# Substitutions in a minibinder against an Amycolatopsis Mce-associated membrane protein

The target was an Mce-associated membrane protein from Amycolatopsis, possibly a single domain of it.

Target sequence: MLSLTVLLTAAGVWCTVEAHSTSASAASSNHALTDQPATAEVTSAVSLTLNKIFSYTYDKTDVTENAAATLLRGHARDSYEKLFAQVRTMAPSQRLTLTSRVSATSVQYLTNDHAQLLVFLDQSATRGDSATPESAAAQLAVTAERIGGNWFVTDLAPR

Starting binder sequence: DREERKEIVRELRDRLTRYIEERFEAAEESGDDGAVAAAFLALQTEFFRLAELEEELEELEEED

Computed backbone of the complex, before any changes:
Amino acid sequence: MLSLTVLLTAAGVWCTVEAHSTSASAASSNHALTDQPATAEVTSAVSLTLNKIFSYTYDKTDVTENAAATLLRGHARDSYEKLFAQVRTMAPSQRLTLTSRVSATSVQYLTNDHAQLLVFLDQSATRGDSATPESAAAQLAVTAERIGGNWFVTDLAPR
Amino acid sequence: DREERKEIVRELRDRLTRYIEERFEAAEESGDDGAVAAAFLALQTEFFRLAELEEELEELEEED
Repeated sequence: MLSLTVLLTAAGVWCTVEAHSTSASAASSNHALTDQPATAEVTSAVSLTLNKIFSYTYDKTDVTENAAATLLRGHARDSYEKLFAQVRTMAPSQRLTLTSRVSATSVQYLTNDHAQLLVFLDQSATRGDSATPESAAAQLAVTAERIGGNWFVTDLAPR
Repeated sequence: DREERKEIVRELRDRLTRYIEERFEAAEESGDDGAVAAAFLALQTEFFRLAELEEELEELEEED
């Protein structure tokens, strides 16, 4: 509890200082506070990516893996592949269905080709044909980069 | 020391793997599909951590 609170507070202070400095003194290298269309663009791309890569049914995991291969780059792709393989190997049942939806985002830092976001996910899981899903919330730190005009998620870390 | 760090990372990976397995075994023994789904959701951070440990180990083994 205290560690998460301290981290969020420090991130907020850090982002405030950077945004203030960028807005006041530098050419718009951080667009998060001053460029609403750019913020919306990266937010939409990241949200679509996370909704897809953290949702699957146990009998169609190849659909999700294919989506991840096209939407993730760099460390995020490598990390996701290991994470997803572990989930399939370590779960006592292959009959899990996971649904995730981004519920909120905060763009901490944004340039023309780089972004850092804090993303909140609502997750729901069922096993087999259970009628009652289990629910949880998750928080992710996300790095995205624009490559060839498109935004890709390049790093993912839990918060 | 690189070799000492490898051993530490291997031990952490092995312990975390065992912890995850025990949590799923306990949930499965309950006979409740909801308990298994709940364990899966509760262990998301551990899955990320395990992936990080495996990446770190892979990188340390590639530094020749």

None of these binders was made or assayed, so every structure and every effect on binding is a computed prediction.

## Binder position 40 and the first helix

Changing phenylalanine 40 to leucine, in the binder's second helix, was predicted to boost binding. The phenylalanine had rested against target Tyr56, in a loop, and the strand residues Leu96 and Leu98. Leucine gave up Tyr56 but kept both leucines. An aliphatic side chain plausibly suits that nonpolar patch, although the contacts alone did not explain the gain. This variant became the parent sequence, the design against which further substitutions were compared.

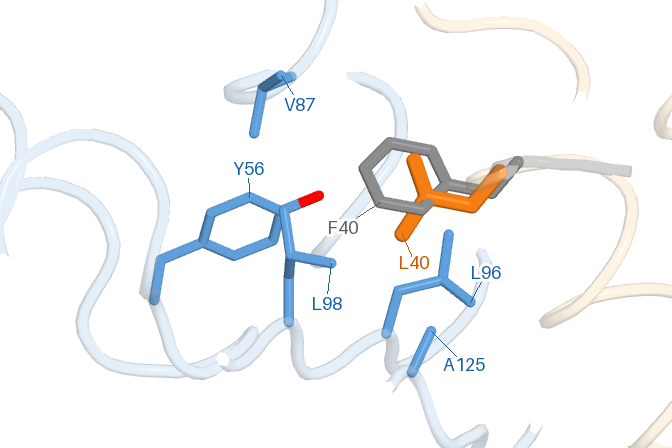
Phenylalanine 40 to leucine near target Tyr56, Val87, Leu96, Leu98 and Ala125, with the old side chain gray, the new one orange and target residues blue. Each close-up shows one of several predicted models, with close polar atoms joined by dashes; some don't hold up in repeat predictions, and the text doesn't count them.

Substituting leucine 12 to glutamate, in the first helix, left predicted binding about the same. Neither side chain made lasting contact with the target, which probably explains why the new charge mattered little. The parent sequence was retained.

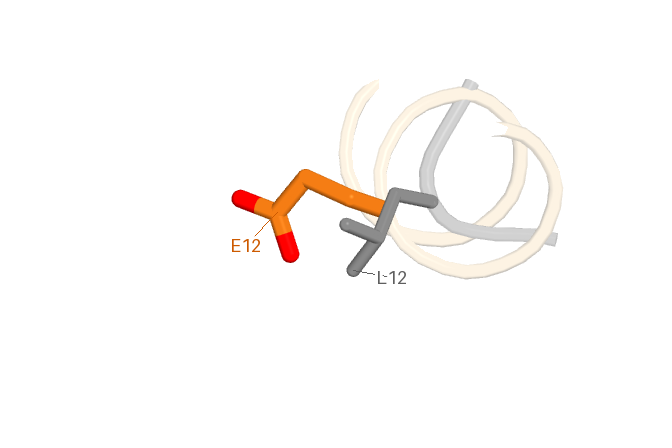
Leucine 12 to glutamate, with no target residue near enough to be drawn.

The substitution of phenylalanine 24 to methionine, also in the first helix, was predicted to diminish binding. Both residues lay against Met90 in a target helix, but the salt bridge from binder Glu28 to target Arg127 disappeared. That indirect loss may have been the cost, and the variant was set aside.

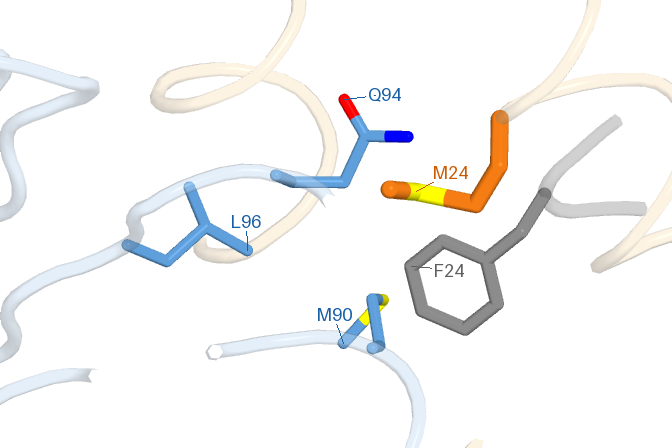
Phenylalanine 24 to methionine beside target Met90, Gln94 and Leu96.

## The later turns of the second helix

Changing phenylalanine 48 to methionine was predicted to diminish binding. The ring had occupied a hydrophobic site formed by target Phe54, Leu83, Leu140, Leu156 and Pro158. Methionine kept most of these and reached Ala157, but lost Phe54, and the binder shifted. Although binder Thr45 now touched target Pro158, binder Glu55 came near the like-charged target Asp78, and the bridge from Glu28 to target Arg127 broke. A rigid ring may seat the helix better than a flexible chain, and Phe48 stayed.

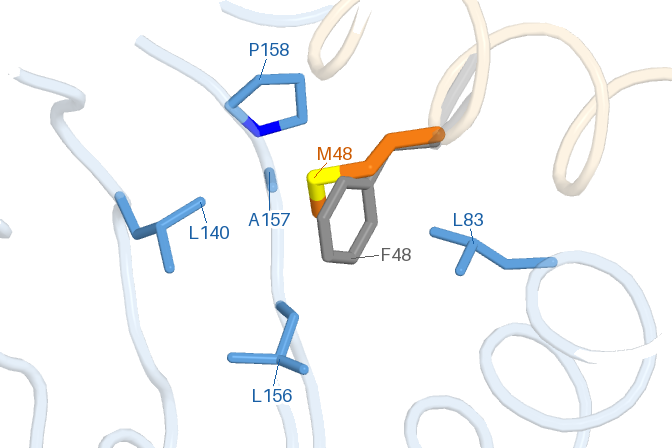
Phenylalanine 48 to methionine among target Leu83, Leu140, Leu156, Ala157 and Pro158, with the old binder overlaid on the new pose.

Together, arginine 49 to glutamate and glutamate 55 to valine were predicted to boost binding greatly. Position 49 had no persistent target contact in either form. Glu55 had hydrogen-bonded to target His75 and lain against Ser79 and Lys82, whereas valine sat against His75, Asp78 and Ser79. Binder Glu52 meanwhile gained hydrogen bonds to target His75 and Ser79. Removing an acid near Asp78 while Glu52 took over the polar role could explain the gain, but neither substitution was tried alone. Both entered the parent sequence.

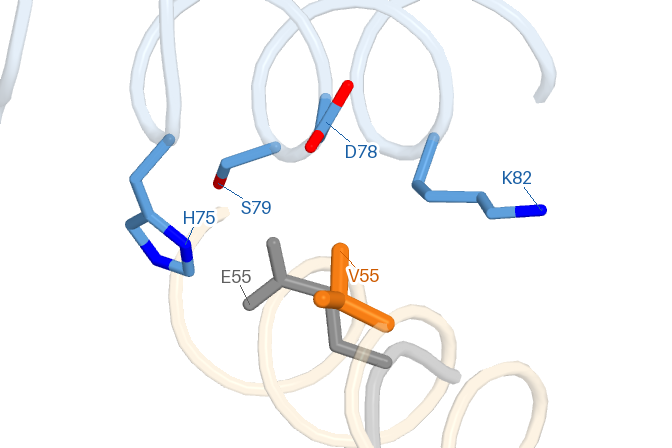
Glutamate 55 to valine beside target His75, Asp78, Ser79 and Lys82.

## Around target Gln86, Met90 and Leu96

Pairing phenylalanine 24 to methionine with leucine 50 to valine had little effect on predicted binding. Position 24 still touched target Met90, and the shorter valine still reached target Gln86. Binder Phe47 gained a backbone hydrogen bond with Gln86, while binder Leu40 lost target Leu98. These changes may have offset each other, and the pair was not adopted.

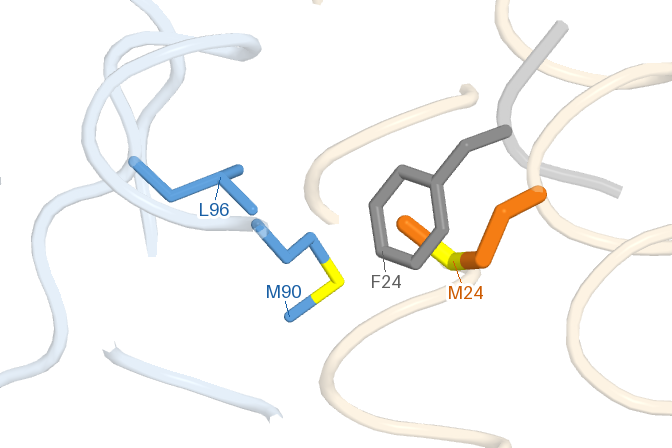
Phenylalanine 24 to methionine near target Met90 and Leu96.

Predicted binding also held steady with leucine 40 to tyrosine and phenylalanine 47 to methionine. Tyrosine kept target Leu96 and Leu98, added Val87 and Tyr56, and hydrogen-bonded to the latter, so this site could hold a ring. Met47 kept target Leu83 and Gln86 and gained a backbone hydrogen bond with Gln86, but lost Phe47's contact with Met90. Elsewhere, binder Asp33 lost its salt bridge to target Arg127, and binder Leu41 lost target Gln123. Gains and losses apparently balanced, and the parent sequence stood.

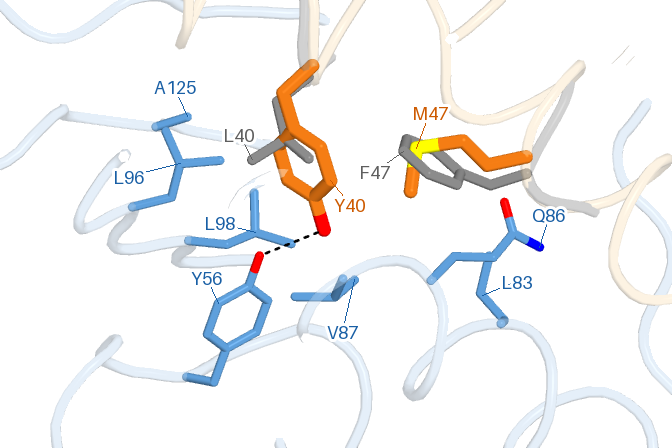
Leucine 40 to tyrosine and phenylalanine 47 to methionine, with target Tyr56, Leu83, Gln86, Val87, Leu96, Leu98 and Ala125.

A variant with leucine 40 to alanine and glutamate 58 to arginine was predicted to diminish binding. Alanine only grazed target Leu96 and no longer reached Leu98. Near the end of the second helix, Arg58 replaced a salt bridge to target Lys82 with a close approach of positive charges. Binder Phe47 also lost target Leu83. Either poorer packing or repulsion could have been responsible, and both substitutions were dropped.

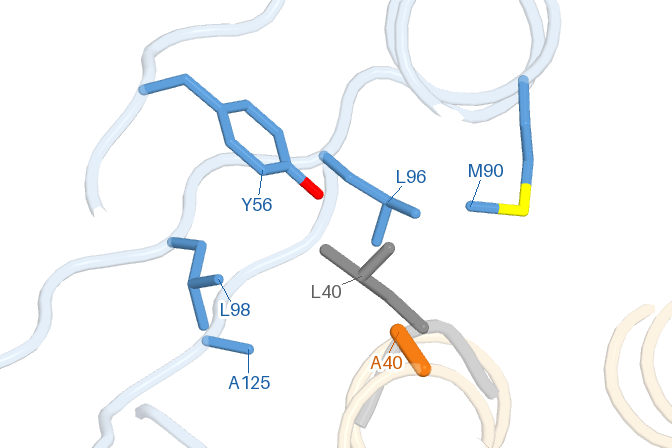
Leucine 40 to alanine near target Tyr56, Met90, Leu96, Leu98 and Ala125.

## Binder positions 24 and 52

Combining phenylalanine 24 to leucine with glutamate 52 to isoleucine was predicted to diminish binding sharply. Leu24 made only glancing contact with target Met90. Isoleucine, whose side chain cannot hydrogen-bond, gave up target His75 and Ser79 and lay against Ala157. The binder moved, and its Glu59 found target His75 but also approached the like-charged Asp78. Binder Glu28 and Val36 lost target Gln94, and binder Ala37 lost target Ala125. The pair was rejected.

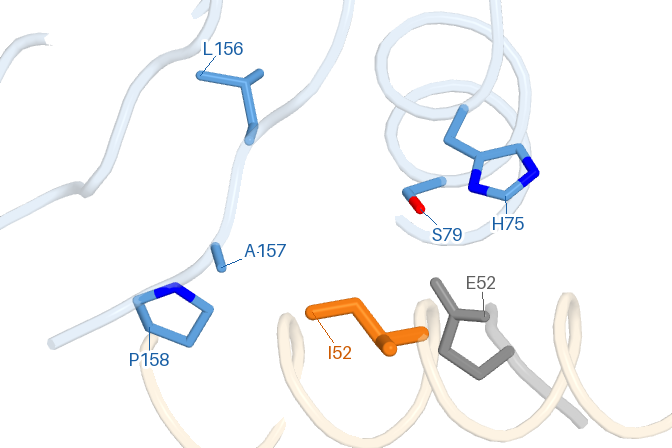
Glutamate 52 to isoleucine near target His75, Ser79, Leu156, Ala157 and Pro158.

On its own, phenylalanine 24 to leucine was predicted to diminish binding. Leucine still touched target Met90, but the pose changed, binder Glu28 and Val36 again lost target Gln94, and binder Leu40 lost target Leu98. A short, branched side chain may support this end of the interface poorly. The decline was smaller than for the pair, suggesting that Ile52 had added a cost of its own. Phe24 remained.

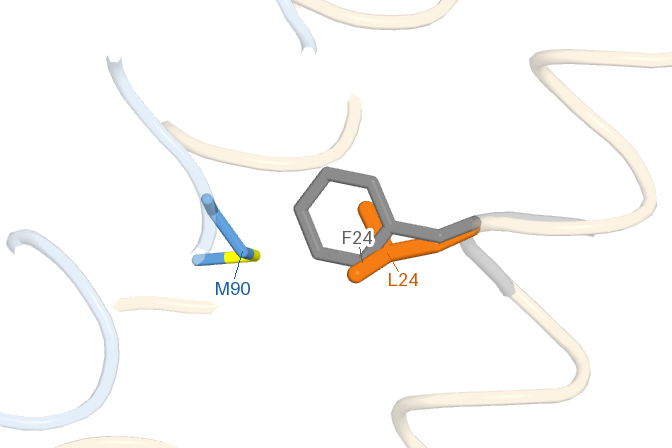
Phenylalanine 24 to leucine beside target Met90, with the old binder overlaid on the new pose.

## The target's strands and neighbouring helix

A variant carrying glycine 34 to histidine and leucine 41 to arginine, both in the second helix, was predicted to diminish binding severely. Gly34 had just brushed target Glu134, while Leu41 had nestled against the strand residues Gln123, Ala125, Glu134, Ser135 and Ala136. The variant could not be placed on the target with confidence, so its contacts were unknown. A long, charged arginine may not fit the leucine's site, or histidine may have crowded the surface. Neither was kept.

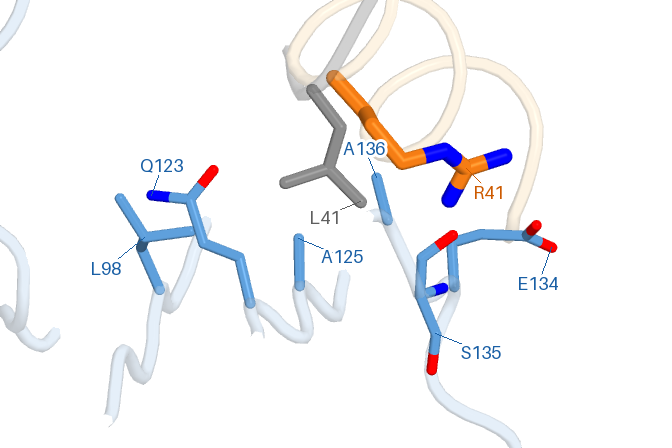
Leucine 41 to arginine near target Leu98, Gln123, Ala125, Glu134, Ser135 and Ala136, with the variant overlaid on the earlier design's pose.

Introducing phenylalanine 24 to methionine together with phenylalanine 47 to methionine was predicted to boost binding. Both methionines touched target Met90, and Met47 kept target Leu83 and Gln86 while adding a backbone hydrogen bond with Gln86. Binder Leu40, Leu41 and Val55 lost target Leu98, Gln123 and Ser79, respectively, so the contacts did not clearly explain the gain. Neither methionine had helped in earlier variants, which suggests that their effect depended on context, perhaps on adjusting together around Met90. This variant became the parent sequence.

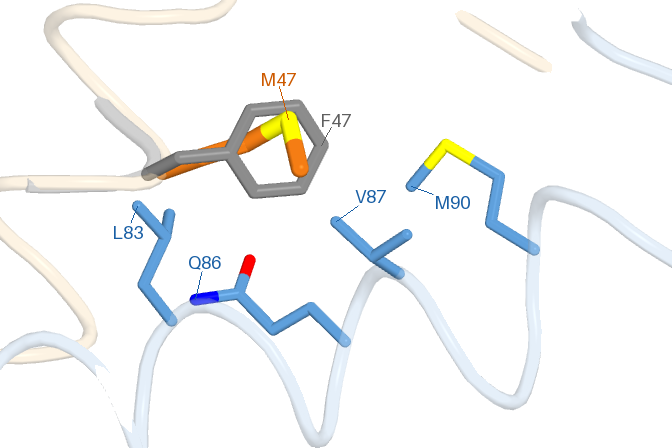
Phenylalanine 47 to methionine beside target Leu83, Gln86, Val87 and Met90.

## The binder's periphery

With leucine 12 to glutamate and aspartate 64 to glycine, predicted binding was essentially unchanged. Neither the first-helix position nor the terminal residue engaged the target consistently, before or after. Binder Val55 regained target Ser79 without evident benefit, and the variant was not carried forward.

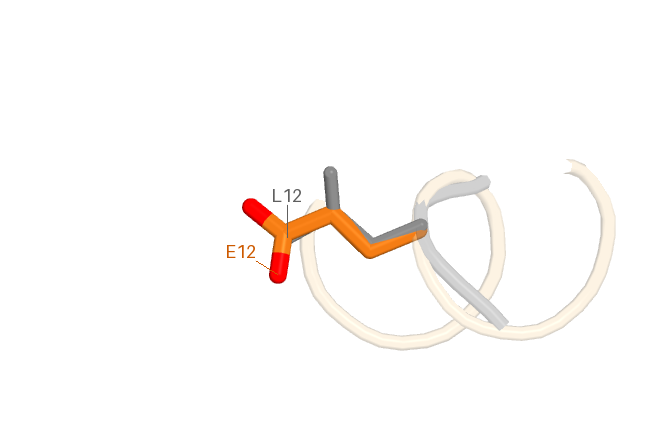
Leucine 12 to glutamate, with no target residue within drawing range.

Arginine 23 to asparagine, combined with glutamate 58 to aspartate, made little difference to predicted binding. Position 23, in the first helix, had no stable target contact either way. The shorter Asp58 preserved the salt bridge to target Lys82, suggesting that charge mattered more than length there. The parent sequence stayed as it was.

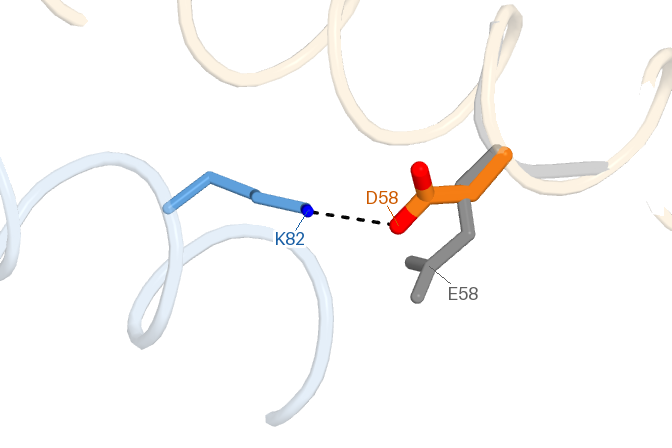
Glutamate 58 to aspartate beside target Lys82, with the old binder overlaid on the new pose.

## The middle of the second helix and target His75

Making leucine 40 to tyrosine alongside leucine 50 to valine left predicted binding roughly level. Leu40 had touched target Leu96, and tyrosine added Met90 and Tyr56, again with a hydrogen bond to Tyr56. Valine preserved the contact with target Gln86. However, binder Val36 lost target Gln94, and binder Gln44 lost its hydrogen bond to target Gln123, possibly cancelling the gains. Both leucines were retained.

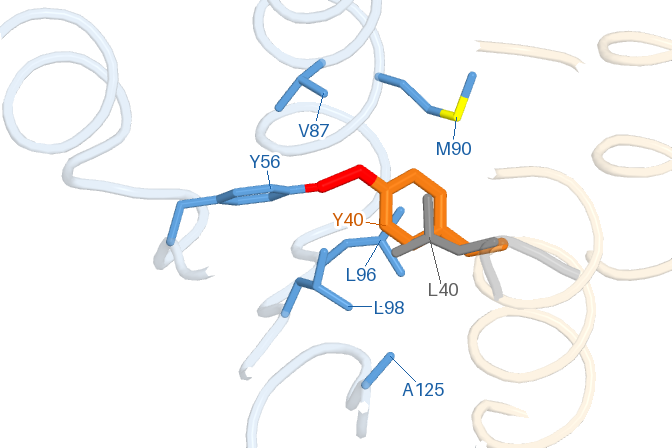
Leucine 40 to tyrosine among target Tyr56, Val87, Met90, Leu96, Leu98 and Ala125.

Changing glutamate 52 to glutamine was predicted to diminish binding. Glutamate had hydrogen-bonded to target His75 and Ser79, whereas glutamine merely skimmed Ser79 and Leu156. The two side chains are similar in size, so the carboxylate, a stronger hydrogen-bond acceptor, was probably what this site needed. Glu52 was kept.

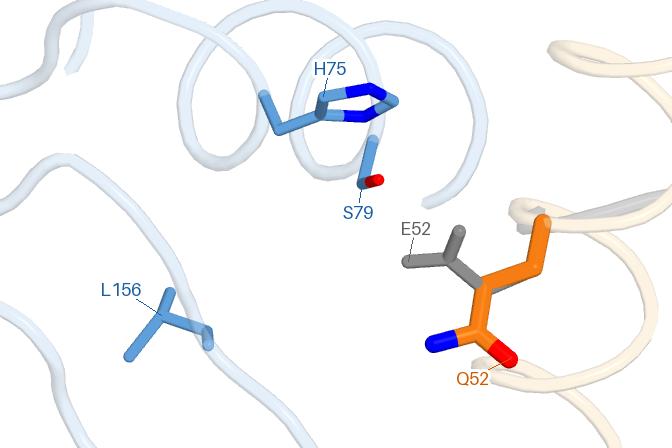
Glutamate 52 to glutamine near target His75, Ser79 and Leu156.

## What the target wants from a binder

The best design carried phenylalanine 24 to methionine, phenylalanine 40 to leucine, phenylalanine 47 to methionine, arginine 49 to glutamate and glutamate 55 to valine. It was predicted to bind far better than the starting binder, with a confidently modelled interface.

Final binder sequence: DREERKEIVRELRDRLTRYIEERMEAAEESGDDGAVAAALLALQTEMFELAELEVELEELEEED

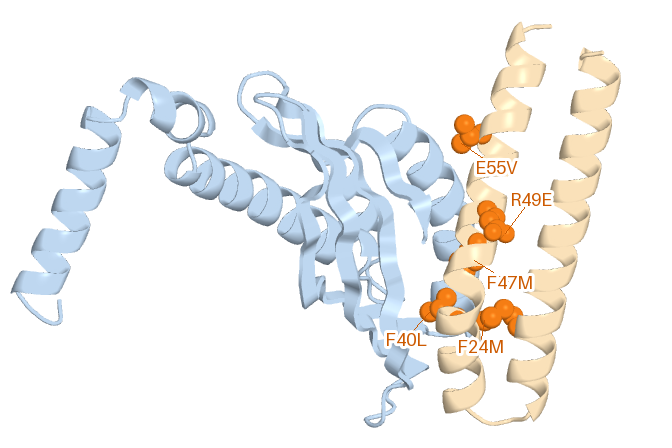
The final complex, with the target pale blue, the binder pale orange and side chains that differ from the start as orange spheres.

The predictions favored a hydrophobic face along the binder's second helix: Leu40 on target Leu96, Leu41 on the strands around target Ala125 and Ala136, and an aromatic Phe48 against target Phe54, Leu83, Leu156 and Pro158. Tyrosine was tolerated at position 40 in paired substitutions, without net gain. Around target Met90, methionines at positions 24 and 47 were favored as a pair.

Around that face, the predictions favored acidic binder residues: Glu52 for target His75 and Ser79, and glutamate or aspartate at 58 for target Lys82. Glu28 and Asp33 bridged to target Arg127, though neither was varied. Beside target Asp78, the uncharged Val55 was favored, in combination with Glu49. Binder positions 12, 23 and 64 appeared permissive, and position 50 accepted valine.

The predictions argued against leucine at 24, methionine at 24 without Met47, methionine at 48 and loss of the carboxylate at 52. Alanine at 40 with arginine at 58, and histidine at 34 with arginine at 41, were also disfavored, though only as pairs.